# Reading a Strand-and-Helix Interface, One Mutation at a Time

Let me start with the target, an ATP-binding protein from Nocardia; the sequence shown may be just one domain of it.

Target sequence: MSEWISRPATETRVVGVRVPADLSQLTMLRALAETVSLIAEFAVDEVTDIRVALDEVATALIVAALPDGAVECEFEFDERGIKVRAESVVTVPDALDEHGFAWQVLATITEDLAAQRKPFDSDLGGYPISVEFSQLRTGSGPR

The starting design was a minibinder of 87 residues.

Starting binder sequence: MKFFDKSQPRSVELYVTSEKEVYLIFNLNDLELEIAVKIKDEDWLEDIVKIIKQILKYKGQDVEELIIKLEHNKKLEKLKEELKEEQ

Co-folded model of the target and the binder:
Amino acid sequence: MSEWISRPATETRVVGVRVPADLSQLTMLRALAETVSLIAEFAVDEVTDIRVALDEVATALIVAALPDGAVECEFEFDERGIKVRAESVVTVPDALDEHGFAWQVLATITEDLAAQRKPFDSDLGGYPISVEFSQLRTGSGPR
Amino acid sequence: MKFFDKSQPRSVELYVTSEKEVYLIFNLNDLELEIAVKIKDEDWLEDIVKIIKQILKYKGQDVEELIIKLEHNKKLEKLKEELKEEQ
């Protein structure tokens, strides 16, 4: 369990976006992840890991999303770290392969990588899924 | 509409969570974009401006429109005062 999860959530800064589940949105989402991570004062290597992880997760959700669906990405951070959450409604209950190689690589560069899957929601017309990961600022020992 | 109802091209909403967190939600349906930010402190406002500017740039939006909306940040401070008065 990472230290990020045990933090008081009320002391964090939050920004999120919702856009169409369309691969053309990935350029903006990658830029947003990078910008937020730089504002949160992560080291360059950590910014790269956060951007790569967001890109992989968002891509997977976009590919699995309902026709005309949306993807939502949220960034929550403070001086110690960041939590990133991506959400969509997908067409099948077993979207995103948590036992696949890509997931294992992602788990290596992130903290607390997890997916939460909900049963079919008739109001939404699909299976809600949420994927989140964290990163602690390893170079955050501000003096 | 949940998926960018273009009959209502733009709106701004204020949302308060059960934990008393205040969010400002920009529904920019004509851009197929929703932006949500937590209102917390003045230092964060400068960073929020930078983030929104970048998002709008990728949507081909004029930077001048961003500046106009951010001048309404003073209205956000006034709105926070109104929320305190509801206690």

None of this has been tried at the bench: the structures and the outcomes alike are computed predictions.

In the model, the binder sat on the target with two surfaces. Its third strand ran along a target strand, and the backbones of binder residues E34, A36 and K38 hydrogen-bonded to the backbones of target residues R18, G16 and V14. Its first helix lay across target helices, with I51, I55 and Y58 resting on a mostly greasy patch that included M28, A31, L32 and I39. Between the two, binder W44 covered target R13, V15 and F77, while binder D41 and D47 formed salt bridges with R13. At one edge, binder F3 and F4 nestled around target A70.

Each candidate below was compared with the parent sequence, meaning the best design so far.

## The pairing strand and the far end of the helix

The first candidate carried two mutations, Y23->N and E34->L. Binder Y23, on strand 2, had rested on target V14. Binder E34, on strand 3, had paired with R18 through its backbone, and its side chain had made a salt bridge with the same arginine.

Here's the takeaway for Y23->N with E34->L: predicted binding deteriorated, and by a large margin. The parent sequence stayed as it was. The model no longer settled on a reliable placement, so there were no new contacts to trust. A likely factor is that leucine cannot offer R18 a negative charge, and asparagine is smaller than tyrosine and not aromatic. The two mutations came together, so neither can be blamed alone.

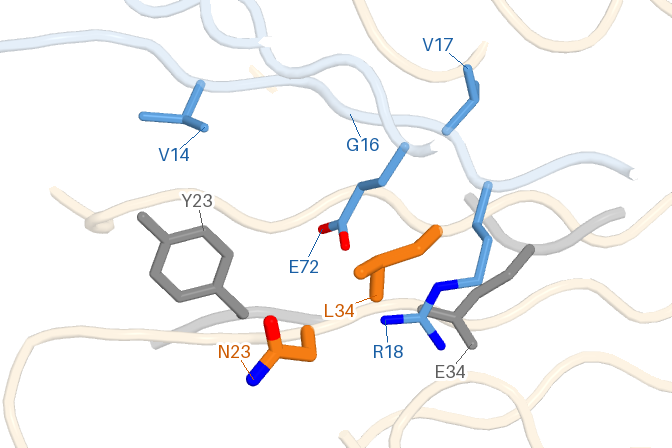
Close-up of Y23->N and E34->L laid onto the earlier design's pose, with old side chains in gray, new ones in orange and target residues, including V14 and R18, in blue. Here and below, any dashes link polar atoms that lie close in one sampled model; only those that persist from model to model count as bonds in the text.

The next candidate changed one residue, K59->N, near the end of helix 1. In the parent, the lysine had hydrogen-bonded to target Q25.

K59->N, binder against the target: a large predicted regression from the running best, so K59 was kept. Asparagine made no lasting contact with the target. Binder D41 also lost its salt bridge with R13, while I51 picked up V36. Asparagine is shorter and uncharged, which probably cost the link to Q25, though losing one hydrogen bond hardly accounts for so big a drop.

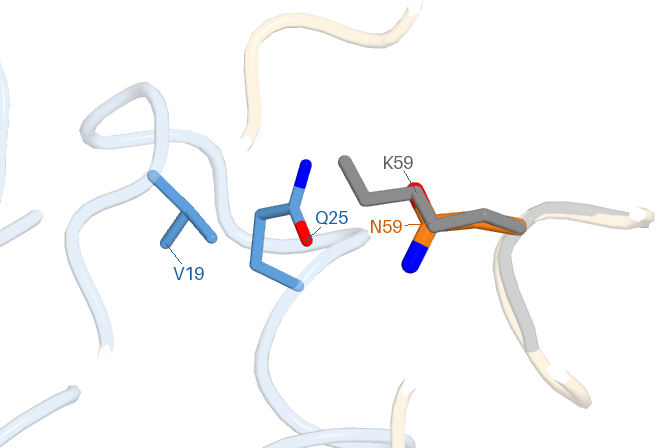
Close-up of K59->N, with target residues V19 and Q25.

## The tryptophan and the polar helix face

Now to W44->Q, at the start of helix 1. The tryptophan had spread over target R13, V15 and F77.

With W44->Q, this binder was predicted to grip the target worse, and W44 stayed in the parent. Glutamine did hydrogen-bond to R13 and rest against it, but V15 and F77 lost their partner. Elsewhere, D41 dropped its salt bridge with R13 and Q54 lost its packing on T35, against small gains from K40 on T10 and I51 on V36. The likely reason is that a polar side chain is a poor replacement for a large aromatic one beside valine and phenylalanine.

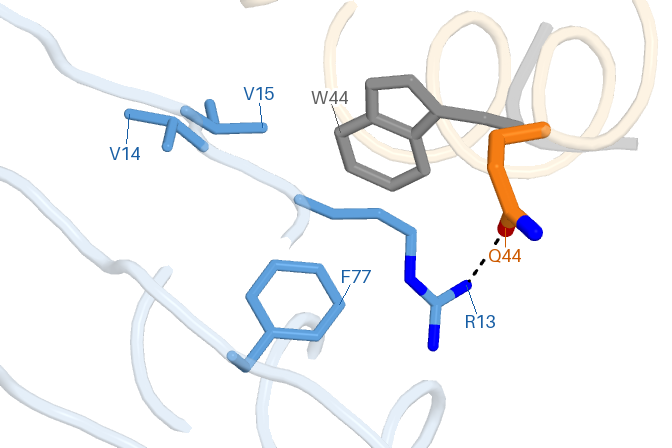
Close-up of W44->Q, with target residues R13, V14, V15 and F77.

A further candidate paired D47->V with Y58->F, both on helix 1. D47 had held a salt bridge with target R13 and touched I39. Y58 had rested on T27, M28 and A31.

If I had to sum up D47->V with Y58->F in a word, it'd be worse, and the predicted loss was large. The parent was unchanged. The model gave no dependable placement. Valine has no charge to offer R13, and phenylalanine lacks tyrosine's hydroxyl; either could have contributed, and this candidate cannot separate them.

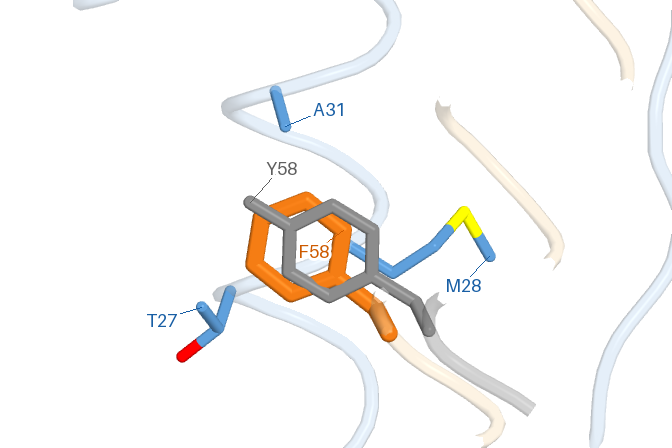
Close-up of the Y58->F mutation, with target residues T27, M28 and A31.

## The loop beside R13, and the helix tyrosine

K40->H fell in the loop just before helix 1. The lysine had rested against target E11.

Here's the takeaway for K40->H: predicted binding improved. This mutation was carried forward, so the parent now had H40. The histidine side chain hydrogen-bonded to the backbone of E11 and touched both E11 and R13. One plausible reason is that histidine, usually neutral or only partly charged, sits more easily near the positive R13 than lysine does.

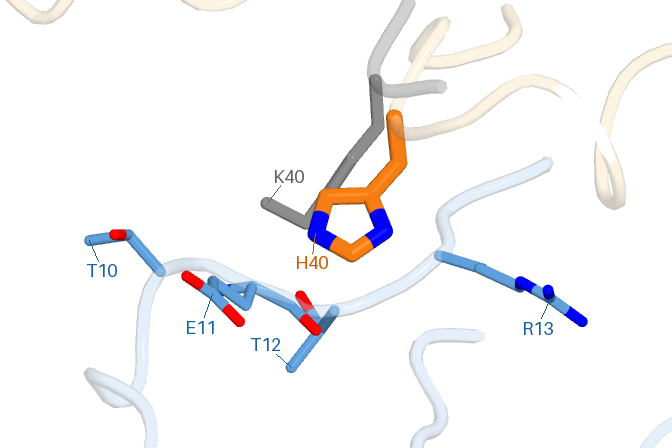
Close-up of K40->H, with target residues T10, E11, T12 and R13.

Position 58 came up again, this time alone, as Y58->A. The tyrosine still covered T27, M28 and A31 in the new parent.

Y58->A, binder against the target: a predicted regression from the running best, and Y58 stayed. Alanine reached only M28. Binder F4 also lost A70, and Q54 lost its hydrogen bond to T35, while L33 gained V17. The simplest inference is size: alanine is too small to cover what tyrosine covered.

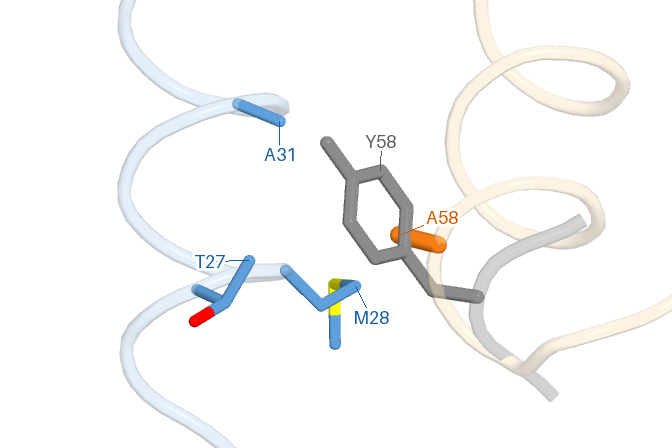
Close-up of Y58->A, with target residues T27, M28 and A31.

## Along strand 3 and back to the helix

The next candidate joined E32->G and L33->I on strand 3. E32 had rested against target P20, and L33 had only brushed R18 and V19.

With E32->G and L33->I, this binder was predicted to grip the target far worse, so neither was kept. No trustworthy placement came out. Glycine has no side chain to set against P20 and makes a strand more flexible, which may have hurt, but the pair was never split.

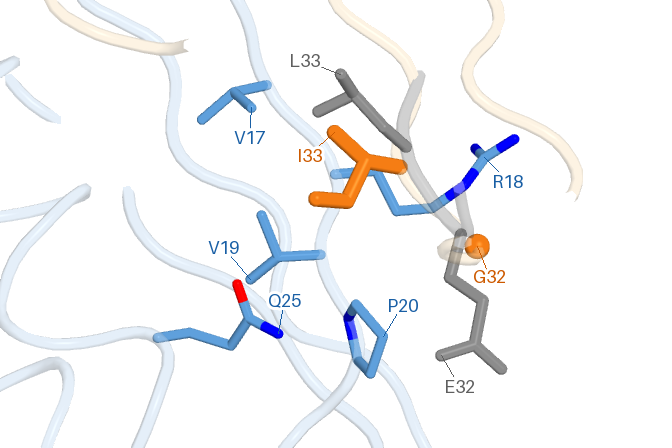
Close-up of E32->G and L33->I, with target residues V17, R18, V19, P20 and Q25.

On helix 1, Q54->V replaced a glutamine that had hydrogen-bonded to T35 and rested against it.

If I had to sum up Q54->V in a word, it'd be neutral, as far as the prediction goes. The parent kept Q54. Valine gave up T35 and settled on A31; H40 gained a hydrogen bond to the backbone of T12, and W44 lost its touch on V15. Valine's greasy contact probably made up for the lost polar one.

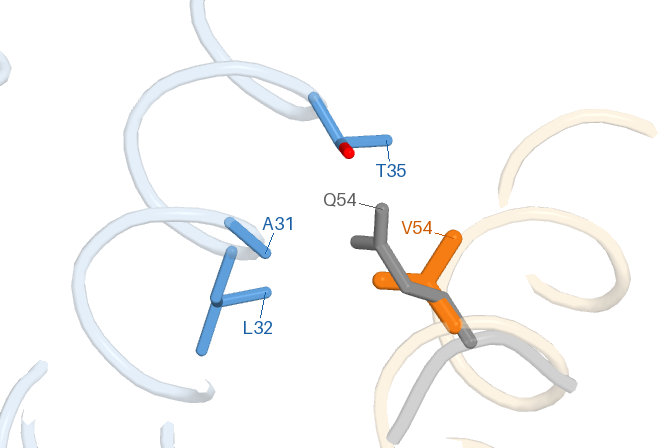
Close-up of Q54->V, with target residues A31, L32 and T35.

Then M1->F and V37->E arrived together. M1 had grazed target D123 from the start of the chain, and V37, on strand 3, had packed on V15.

Here's the takeaway for M1->F with V37->E: predicted binding deteriorated badly, and the parent stood. The binder was placed differently on the target. F1 now lay against R18 and E72, while E37 found no stable partner. A charged side chain suits a spot facing valine poorly, which may be part of it, though the phenylalanine cannot be cleared.

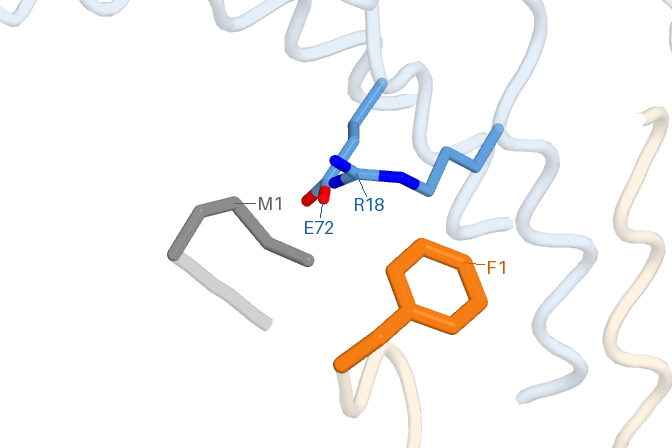
Close-up of M1->F, the old binder laid onto the new pose, with target residues R18 and E72.

Strand 3 also took L33->A and I35->Y in one candidate. Both old residues had made only marginal contact, L33 with R18 and V19, I35 with G16 and V17.

L33->A with I35->Y, binder against the target: a large predicted regression from the running best, with nothing carried forward. Again the model could not place the binder with confidence. Since the old contacts were so light, the changes in size, one smaller and one larger, may have upset the binder itself more than its touch on the target.

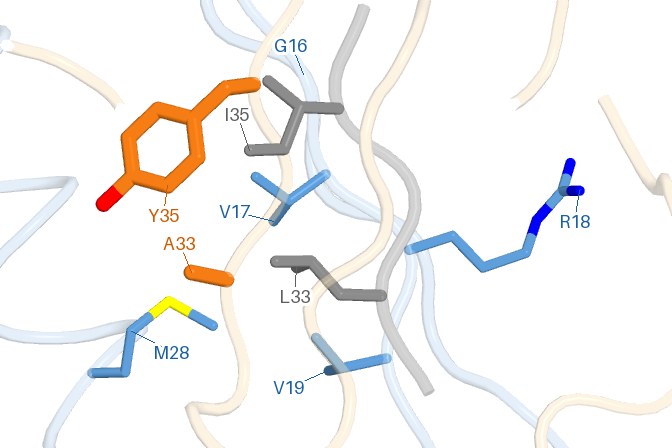
Close-up of L33->A and I35->Y laid onto the earlier design's pose, with target residues G16, V17, R18, V19 and M28.

## The R13 corner and the outlying positions

Two mutations near R13 came next, H40->T and D47->E. H40 had its hydrogen bond to the backbone of E11 and its contacts with E11 and R13. D47, in this parent, rested on I39.

With H40->T and D47->E, this binder was predicted to grip the target better. Both were carried forward, giving a parent with T40 and E47. Oddly, T40 only skimmed T12 and R13, and E47 still sat on I39. The contacts don't explain the gain, and the credit can't be divided. What can be said is that threonine is uncharged and glutamate keeps aspartate's negative charge.

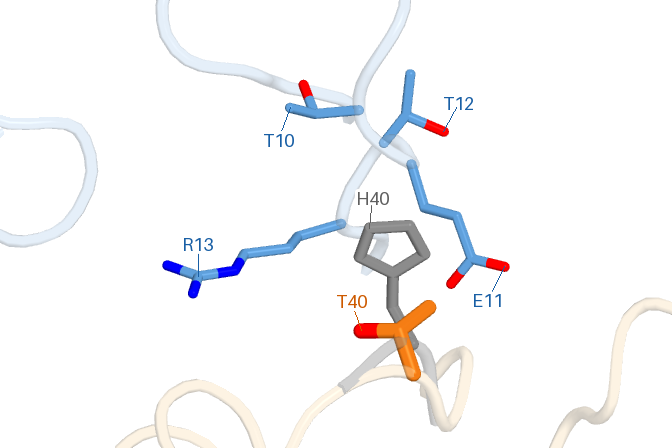
Close-up of H40->T, with target residues T10, E11, T12 and R13.

V12->L, on strand 1, changed a residue with no stable contact to the target.

If I had to sum up V12->L in a word, it'd be neutral, by the model's reckoning, and V12 stayed. Leucine made no stable contact either, as one might expect of one greasy residue replacing another away from the interface.

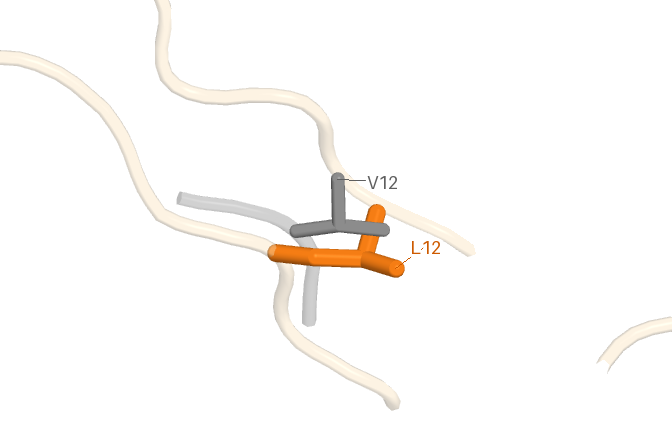
Close-up of V12->L, with no target residue near enough to be drawn.

I68->E, on helix 2, likewise began with no lasting contact.

Here's the takeaway for I68->E: predicted binding held steady, and I68 remained in the parent. Glutamate touched nothing on the target for long, so even a new charge probably mattered little there.

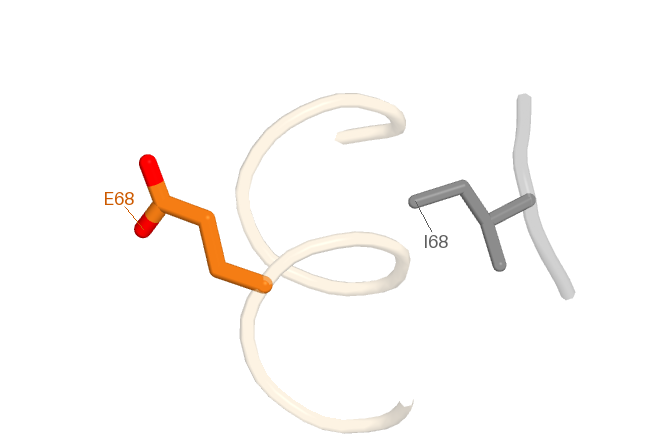
Close-up of I68->E, the old binder laid onto the new pose, with no target residue near enough to be drawn.

Back in the loop, T40->D replaced the threonine that had skimmed T12 and R13.

T40->D, binder against the target: a predicted regression from the running best, so T40 was kept. Aspartate only grazed T10. Its negative charge might have been expected to please R13, but E11 is also close by, and repulsion between like charges may have counted against it.

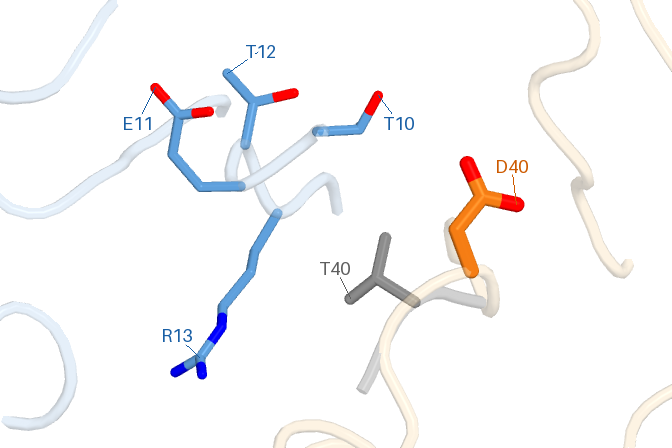
Close-up of T40->D, with target residues T10, E11, T12 and R13.

## The strand centre and the middle of the helix

A36->L sat at the middle of the pairing strand, where A36 had bonded to G16, backbone to backbone.

With A36->L, this binder was predicted to grip the target about the same, and A36 stayed. The bond to G16 survived, which makes sense because it doesn't depend on the side chain.

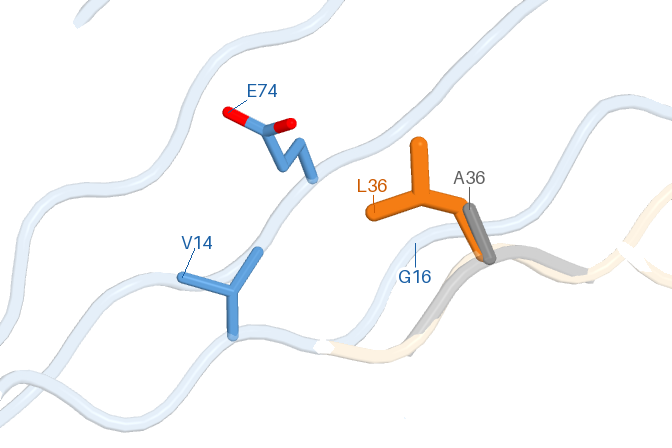
Close-up of A36->L, with target residues V14, G16 and E74.

I51->V and Q54->Y came as a pair on helix 1. I51 had packed on V15 and I39; Q54 had touched A31 and hydrogen-bonded to T35.

If I had to sum up I51->V with Q54->Y in a word, it'd be worse, again by prediction, and the parent was unchanged. The binder shifted. V51 merely brushed L32, T35 and I39, and Y54 held on to nothing. W44 gained V14 and I39, but F4 lost A70, V37 lost V15, and K38 lost its hydrogen bond to the backbone of T12. Valine is smaller than isoleucine and tyrosine bulkier than glutamine, so a poorer fit is plausible, with the blame shared.

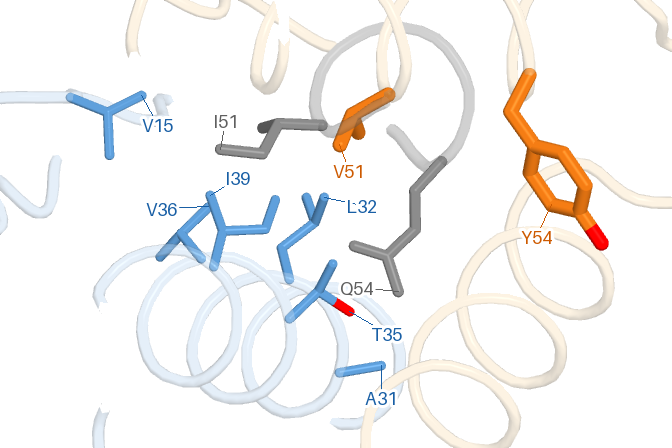
Close-up of I51->V and Q54->Y, with target residues V15, A31, L32, T35, V36 and I39.

That was the last candidate. The best design overall was the parent with T40 and E47, predicted to be better than the start, from which it differed only by K40->T and D47->E.

Final binder sequence: MKFFDKSQPRSVELYVTSEKEVYLIFNLNDLELEIAVKITDEDWLEEIVKIIKQILKYKGQDVEELIIKLEHNKKLEKLKEELKEEQ

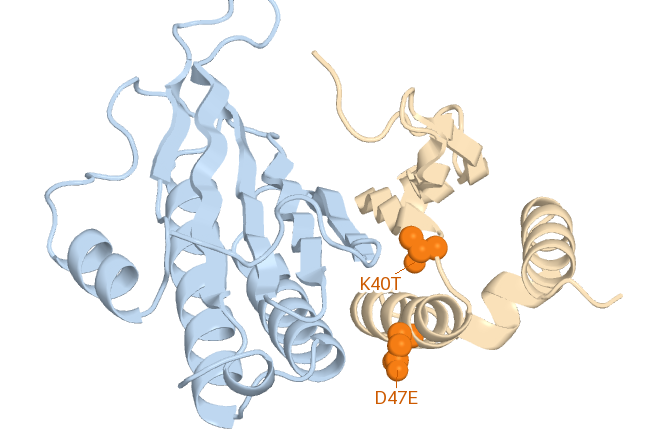
The whole final complex, target in pale blue and binder in pale orange, with the side chains that differ from the start shown as orange spheres.

## What this target wants from a binder

The predictions favored a large aromatic at binder position 44, over target R13, V15 and F77, and a tyrosine at 58, over T27, M28 and A31; alanine there was too little. They favored a lysine at 59, reaching Q25. At 40, beside E11 and R13, histidine improved on lysine, and threonine did well alongside D47->E, while aspartate fell back, so a small or neutral polar residue looked safest. At 47 an acid was present in every favored design, though valine was tried only in company.

Position 54 tolerated glutamine or valine, and 36 tolerated alanine or leucine, since its backbone did the work. On strand 3, the advice is to keep E34 for R18 and a greasy residue at 37 for V15, and to be wary of changing 32, 33 or 35, although every warning there comes from paired mutations. Isoleucine at 51 deserves the same cautious respect. Positions 12 and 68, away from the target, offered little to gain. Above all, the predictions warned against trading broad greasy contact for polarity, or a well-matched charge for none.